# Side-chain requirements for a nanobody against a tyrosine-protein phosphatase domain

The site on this tetrapod tyrosine-protein phosphatase domain-containing protein mixes acidic and hydrophobic side chains along a β-strand and its neighbouring loops. A binder must accommodate both while paying for any water it displaces from charged groups and backbone. Every structure and binding effect described here is computed, and none is measured.

Target: MPVQSWIMIQGTLPTLHPQGPLPSTVAGFWQMVWENGCVVIVMLTSLAENGVKQCYHYWPDEGSNLYHIYEVNLVSEHIWCEDFLVRSFYLKNLQTNETRTVTQFNFLNWNDQGVPASTRSLLDFRRKVNKCYKGRSCPVIVHCRQV

Starting nanobody (VHH): QVQLQESGGGLVMTGGSLRLSCAVSGRTFGLAVMAWFRQAPGKEREFVSGMKLINGKTYSADSVKDRFTISRDKTKNTVYLQMNSLKPEDTAVYYCAAAEIFIYELLYNPDGYDYWGQGTQVTVSS

Co-folded model of the target and the binder:
Amino acid sequence: MPVQSWIMIQGTLPTLHPQGPLPSTVAGFWQMVWENGCVVIVMLTSLAENGVKQCYHYWPDEGSNLYHIYEVNLVSEHIWCEDFLVRSFYLKNLQTNETRTVTQFNFLNWNDQGVPASTRSLLDFRRKVNKCYKGRSCPVIVHCRQV
Amino acid sequence: QVQLQESGGGLVMTGGSLRLSCAVSGRTFGLAVMAWFRQAPGKEREFVSGMKLINGKTYSADSVKDRFTISRDKTKNTVYLQMNSLKPEDTAVYYCAAAEIFIYELLYNPDGYDYWGQGTQVTVSS
Repeated sequence: MPVQSWIMIQGTLPTLHPQGPLPSTVAGFWQMVWENGCVVIVMLTSLAENGVKQCYHYWPDEGSNLYHIYEVNLVSEHIWCEDFLVRSFYLKNLQTNETRTVTQFNFLNWNDQGVPASTRSLLDFRRKVNKCYKGRSCPVIVHCRQV
Repeated sequence: QVQLQESGGGLVMTGGSLRLSCAVSGRTFGLAVMAWFRQAPGKEREFVSGMKLINGKTYSADSVKDRFTISRDKTKNTVYLQMNSLKPEDTAVYYCAAAEIFIYELLYNPDGYDYWGQGTQVTVSS
């Protein structure tokens, strides 16, 4: 399990471990992000592996999308290497008209045993997550594929 | 670092076709988007077509969307622009551009791109 590999290297951050969102649960996912004040999502899967869908695409490809009262806008995607990328979102609660920045760190390449294709890349990925989270007390959301 | 080299330009008759190539060399990973821009004499550089590299999603200016197609050969680190039904107003220098960060609001703006090729001339004659 990629989550177990992540736990082995990350340790002690406050963490929520939801299932990967489904089309029927995506609004609940963004509600959880909002209600817990989360600013970091760690996604430990690709959207598809070998043509098999692994995770619902719970964010827009460009611009914004509405998930119940939560508007999510894709601000940027930064590909750091072949193993991971970082996405930035604006998350707006249309009831309160407040907007927050949420950063998603997405590590893509795992073997069948949930071991990263490159341990060096996963450690570099962890360093970027920790740098973004530094000084916070809210939980980090960590999820992998939907089973 | 990242180097972009266009090829495939030339003289073509109205109604003809050309395929432009943009070869990526040097550091070839970490690019999020590649695009084609063009600049006619006396005009500003304008967006033609682009591709988000993570998923292959493409974008085209309205003036070319039915005639030009951007595509990619991942094994050759090359992006193509297939230009069909060419018109004299397509005459321009065509530039390949790339960026490390995809920002949708800057997709159509040259300022959103970090790397540029030297350009290749396309001339469409009557």

Numbering is sequential along each chain and follows no antibody scheme. All mutations are in the binder, and each variant is built on and compared with the incumbent, the best design so far.

## CDR1 and CDR3 along the target strand

The first variant carries G30K in CDR1. The starting design has no reliable pose, so G30 has no assignable contacts. Predicted binding goes up, and the variant becomes the incumbent. K30 forms no persistent contact with the target, leaving the gain unexplained.

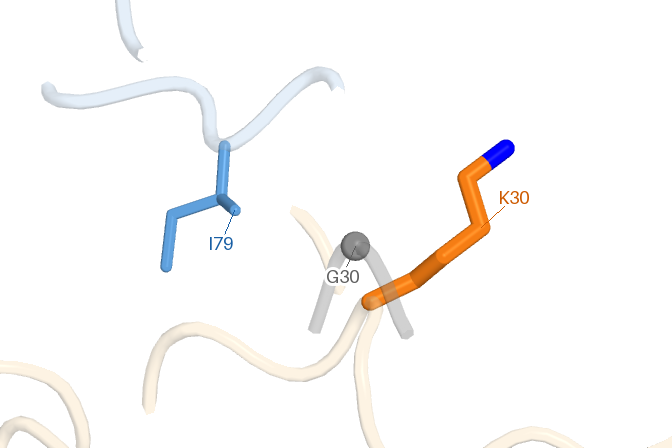
G30K near target I79, with the old side chain in gray, the new one in orange and target residues in blue. Dashes in these pictures mark polar contacts in a single prediction; a bond that most other predictions lack is treated as absent in the text.

I101V shortens a CDR3 side chain that rests against target H78. Predicted affinity stands below that of the incumbent, and I101 stays. The variant has no dependable pose, suggesting that isoleucine's extra carbon helps seat the loop against the histidine ring.

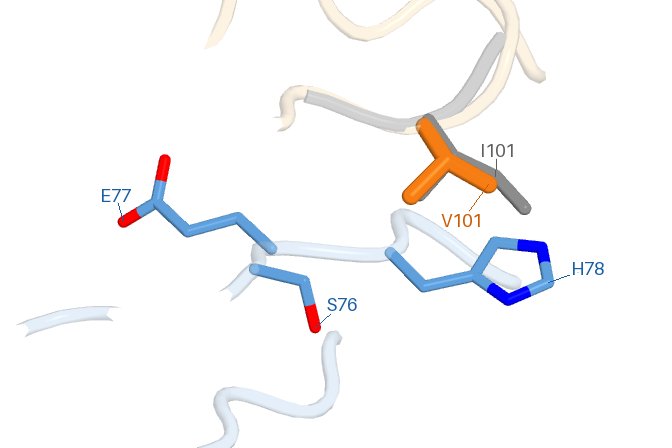
I101V with target S76, E77 and H78.

F29G/E100P replaces a CDR1 phenylalanine that grazes target I79 and a CDR3 glutamate that brushes target H78 and I79. The modelled grip is tighter than before, and both mutations are kept. G29 has no stable contact, while P100 forms a backbone hydrogen bond with target I79. Binder K52 trades its salt bridge to target D61 for a hydrogen bond to that residue's backbone, and binder Y59 shifts from that backbone to target E62. Binder I103 settles on target S76 as binder F102 leaves target L74. Proline may preorganize CDR3, although this variant cannot separate the mutations.

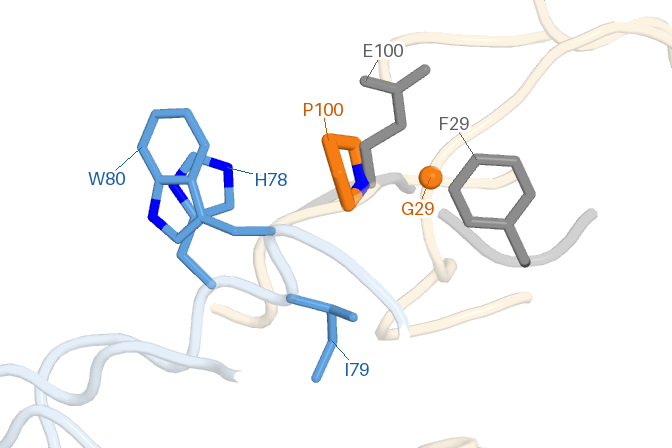
E100P and F29G with target H78, I79 and W80.

## CDR2, CDR3 and the charged flank

I54R/P100N alters the backbone-bonded proline and a CDR2 isoleucine lying lightly against target E77, I79, L85 and R87. Afterwards the computed affinity is lower, and the pair is discarded. R54 packs against target L85 and L108 but approaches the like charge of target R87. N100 retains the backbone bond, while binder I103 loses its packing on target S76. Repulsion and a more flexible CDR3 are both plausible causes.

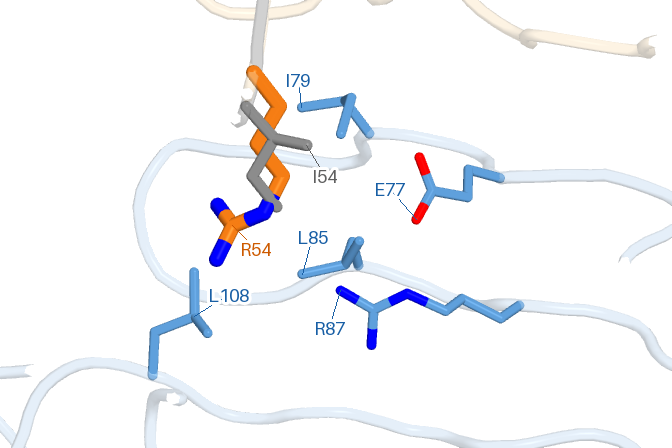
I54R with target E77, I79, L85, R87 and L108.

K52H/Y59K changes two CDR2 residues. K52 bonds to the backbone of target D61 and forms a salt bridge with target E77, while Y59 packs against and hydrogen-bonds to target E62. Introducing the pair sharply decreases predicted affinity, so the incumbent stands. No reliable pose remains. Histidine is shorter than lysine and mostly neutral, and K59 lacks tyrosine's ring and hydroxyl, so either mutation could be responsible.

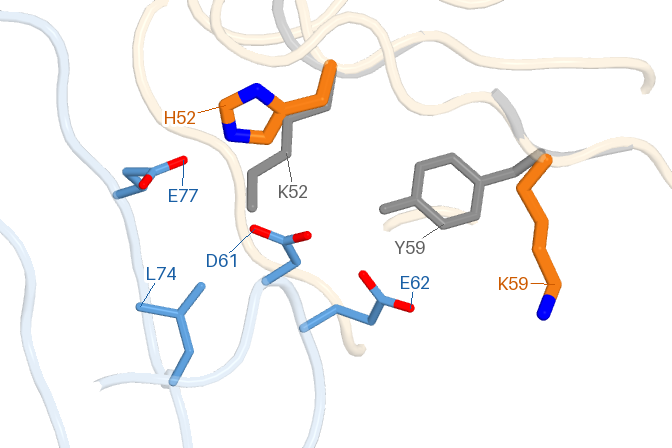
K52H/Y59K laid onto the earlier design's pose, with target D61, E62, L74 and E77.

## Backbone and packing along the strand

I103G removes the CDR3 side chain that covers target S76. Predicted binding goes down, and I103 is retained. G103 only skims target V75 and S76, although binder Y104 gains hydrogen bonds to target E62 and the backbone of target D61. These apparently fail to offset the lost packing and added flexibility.

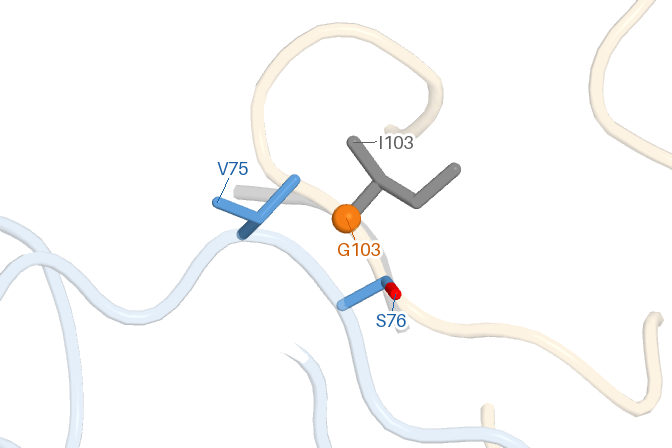
I103G with target V75 and S76.

K30G reverts the first mutation, whose lysine now lightly touches target I79 and C81. Computed affinity stands above that of the incumbent, and the reversion is adopted. G30 lies loosely against target I79, W80 and C81. The contacts explain little, but the opposite results at this position suggest that its preference depends on the surrounding loops, which now contain G29 and P100.

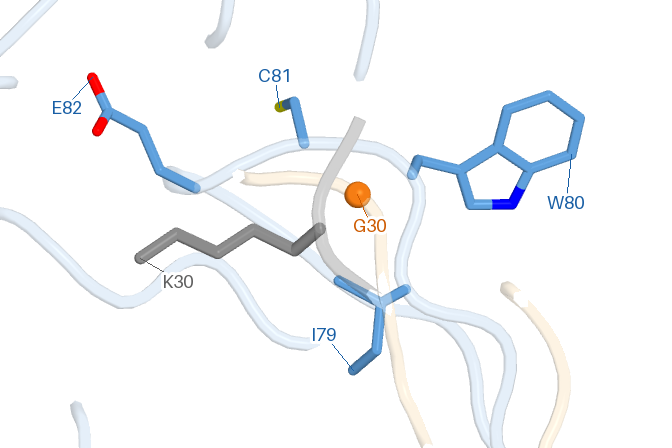
K30G with target I79, W80, C81 and E82.

P100G replaces the proline whose backbone bonds to target I79. The predicted grip is looser than before, and proline stays. G100 makes the same bond, as N100 does, so proline's advantage probably lies in restraining the loop and lowering the entropic cost of binding.

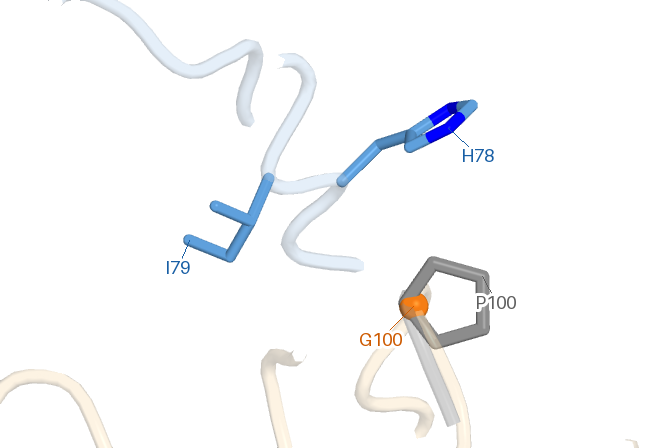
P100G with target H78 and I79.

G29F restores the original phenylalanine in place of a glycine that now forms a backbone hydrogen bond with target E82. After this mutation the modelled affinity is lower, and G29 is kept. F29 packs against target C81 and binder K52 regains its salt bridge to target D61, but the bond to E82 disappears. Glycine may allow the close approach or backbone angles that this bond requires.

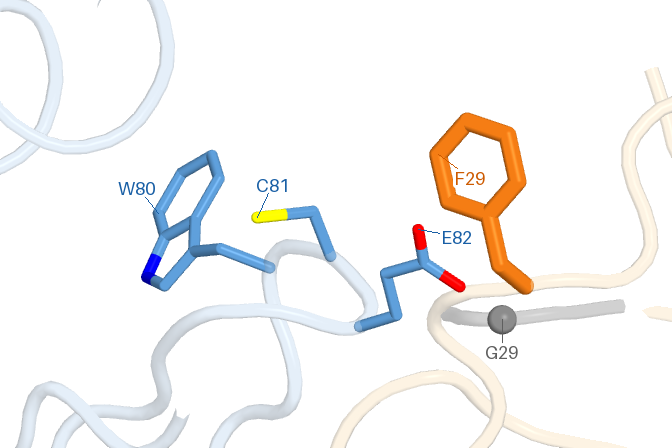
G29F with target W80, C81 and E82.

G30I/I101Q replaces the glycine grazing target I79, W80 and C81 and the isoleucine on target H78. Introducing both decreases predicted affinity, and neither is carried forward. I30 makes the same light contacts as glycine, and Q101 packs against target S76 and H78, while binder I103 loses its hold on S76. Glutamine may compete with I103 for that surface, but a cost from I30 cannot be excluded.

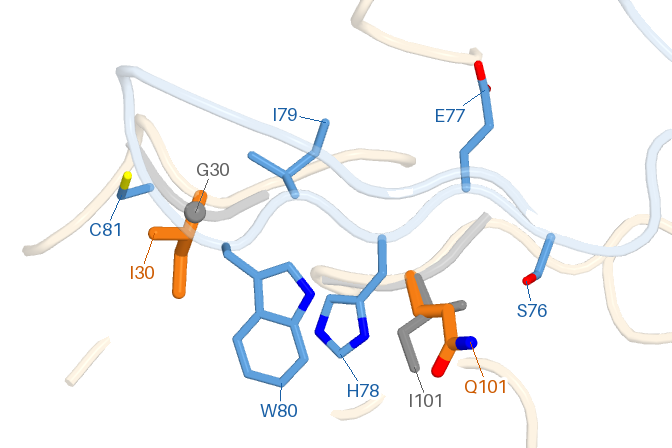
I101Q and G30I with target S76, E77, H78, I79, W80 and C81.

## The acidic loop and its surroundings

G30Y/Y59D changes the same glycine and the tyrosine hydrogen-bonded to target E62. Predicted binding falls steeply, and the incumbent is unchanged. The variant has no trustworthy pose. D59 would bring negative charge toward target E62, and Y30 may crowd the strand. Both severe losses so far involve replacing Y59, which implicates it without isolating it.

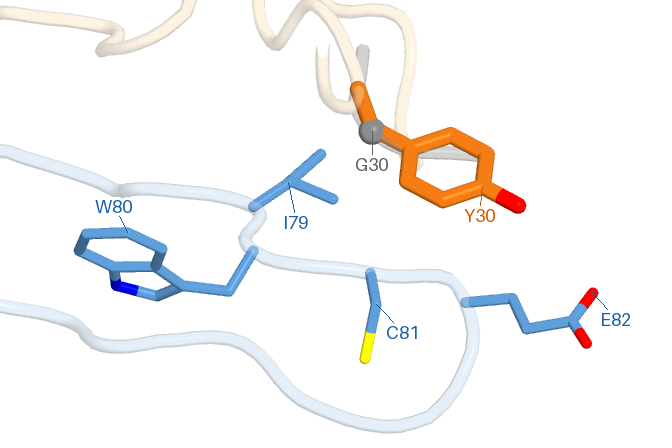
G30Y with target I79, W80, C81 and E82.

K52R/L106K replaces the lysine that engages target E77 and the backbone of target D61, together with a CDR3 leucine that has no lasting target contact. Expected affinity stands above that of the incumbent, and both mutations are adopted. R52 keeps the lysine's interactions and adds a salt bridge to target D61, while binder F102 gains packing on target E77. The broad guanidinium group seems suited to spanning these acids. K106 makes no stable contact, but could contribute through net charge or loop shape.

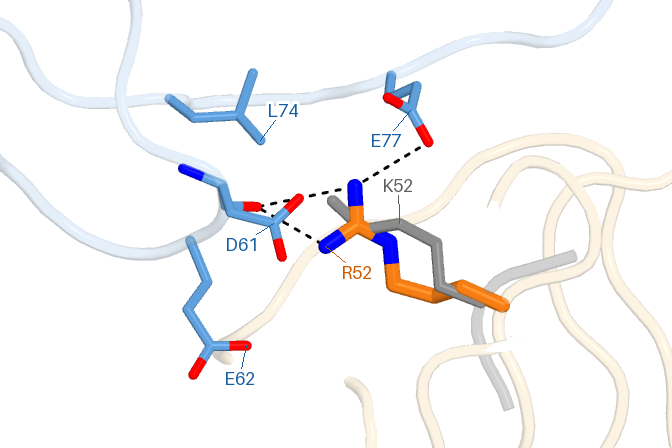
K52R with target D61, E62, L74 and E77.

I103V/Y104P alters CDR3 residues that rest on target S76 and E62, respectively. The modelled grip is looser than before, and the pair is dropped. V103 only brushes target V75 and S76. P104 and binder F102 pack against target L74, and binder I54 against target I79. However, binder G29 loses its bond to target E82, and binder R52 and N55 lose hydrogen bonds to target D61. Such dispersed changes suggest a shifted pose, which either mutation could cause.

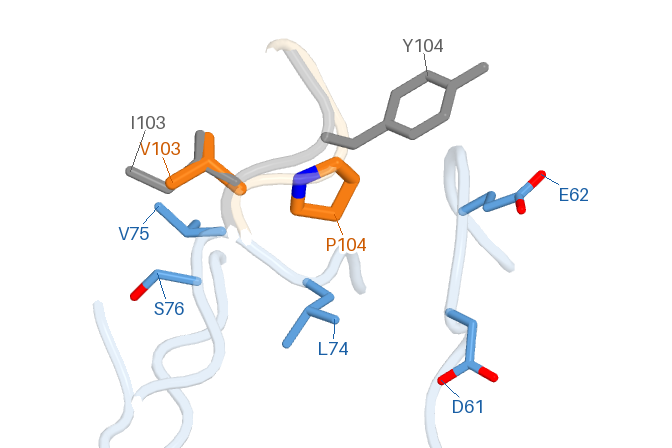
Y104P and I103V with target D61, E62, L74, V75 and S76.

F102L replaces a CDR3 residue that packs against target E77 and pairs with its backbone. Afterwards the predicted affinity is about the same, and the incumbent keeps F102. L102 preserves both interactions, so the ring appears dispensable. Binder Y104 gains packing on target L74 and a backbone bond with target V75. This may balance the contacts lost by binder G29, N55 and I103 with target E82, D61 and S76, respectively.

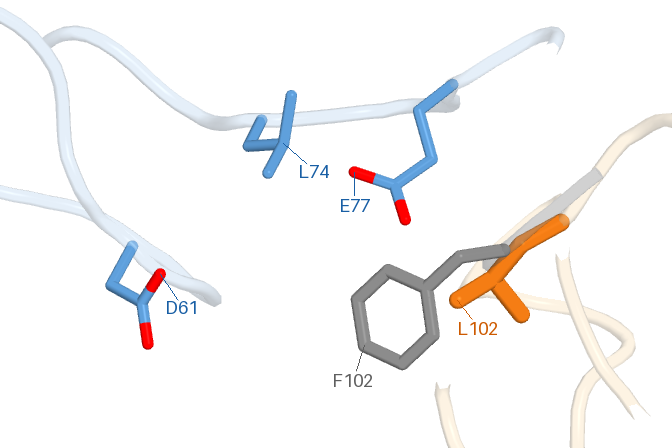
F102L with target D61, L74 and E77.

Y104L replaces the tyrosine lying against target E62. Introducing it increases predicted affinity, and the variant becomes the incumbent. L104 only grazes target E62 and G63, while binder F102 gains packing on target L74. A smaller neighbour may let F102 settle, although the same contact appears in the unfavorable I103V/Y104P variant and is evidently insufficient alone.

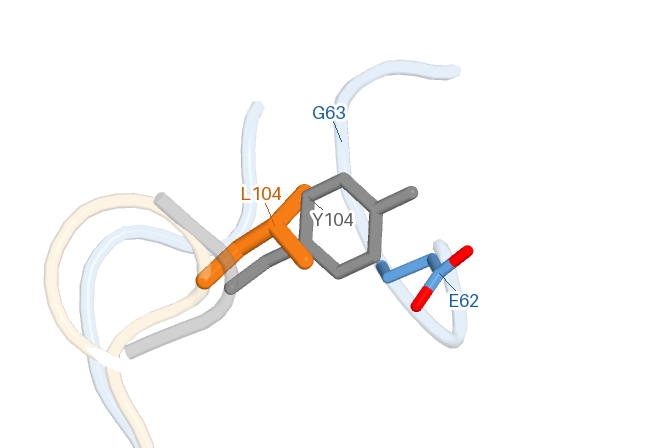
Y104L with target E62 and G63.

## The assembled interface

The best design overall carries F29G/K52R/E100P/Y104L/L106K. It has a confidently modelled interface and is predicted to bind far better than the starting nanobody.

Final design: QVQLQESGGGLVMTGGSLRLSCAVSGRTGGLAVMAWFRQAPGKEREFVSGMRLINGKTYSADSVKDRFTISRDKTKNTVYLQMNSLKPEDTAVYYCAAAPIFILEKLYNPDGYDYWGQGTQVTVSS

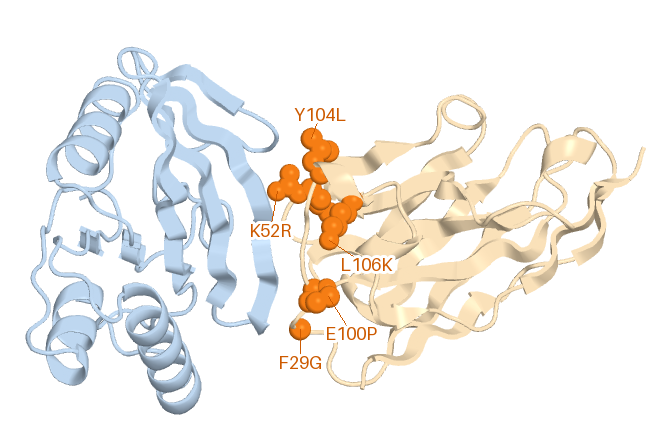
The final complex, with the target in pale blue, the binder in pale orange and side chains that differ from the start as orange spheres.

Along the target strand, the predictions favor backbone pairing supported by hydrophobic packing. Binder P100 and F102 bond to the backbones of target I79 and E77, while binder I101 and I103 cover target H78 and S76. Position 100 prefers rigid proline, 101 and 103 prefer isoleucine, 102 accepts phenylalanine or leucine, and 104 does better with leucine than tyrosine. In CDR1, the final loops favor glycine at 29 and 30, with G29 bonded to the backbone of target E82 and binder A32 resting on target I79.

At the acidic patch, the predictions favor cations and hydrogen-bond donors from CDR2. Binder R52 bridges target D61 and E77, binder N55 bonds to D61, and binder K57 and Y59 engage target E62. They disfavor trimming I101 or I103 and adding bulk at 29. On the weaker evidence of paired mutations, they also argue against replacing Y59 with a charged residue, histidine at 52, proline at 104 and positive charge beside target R87.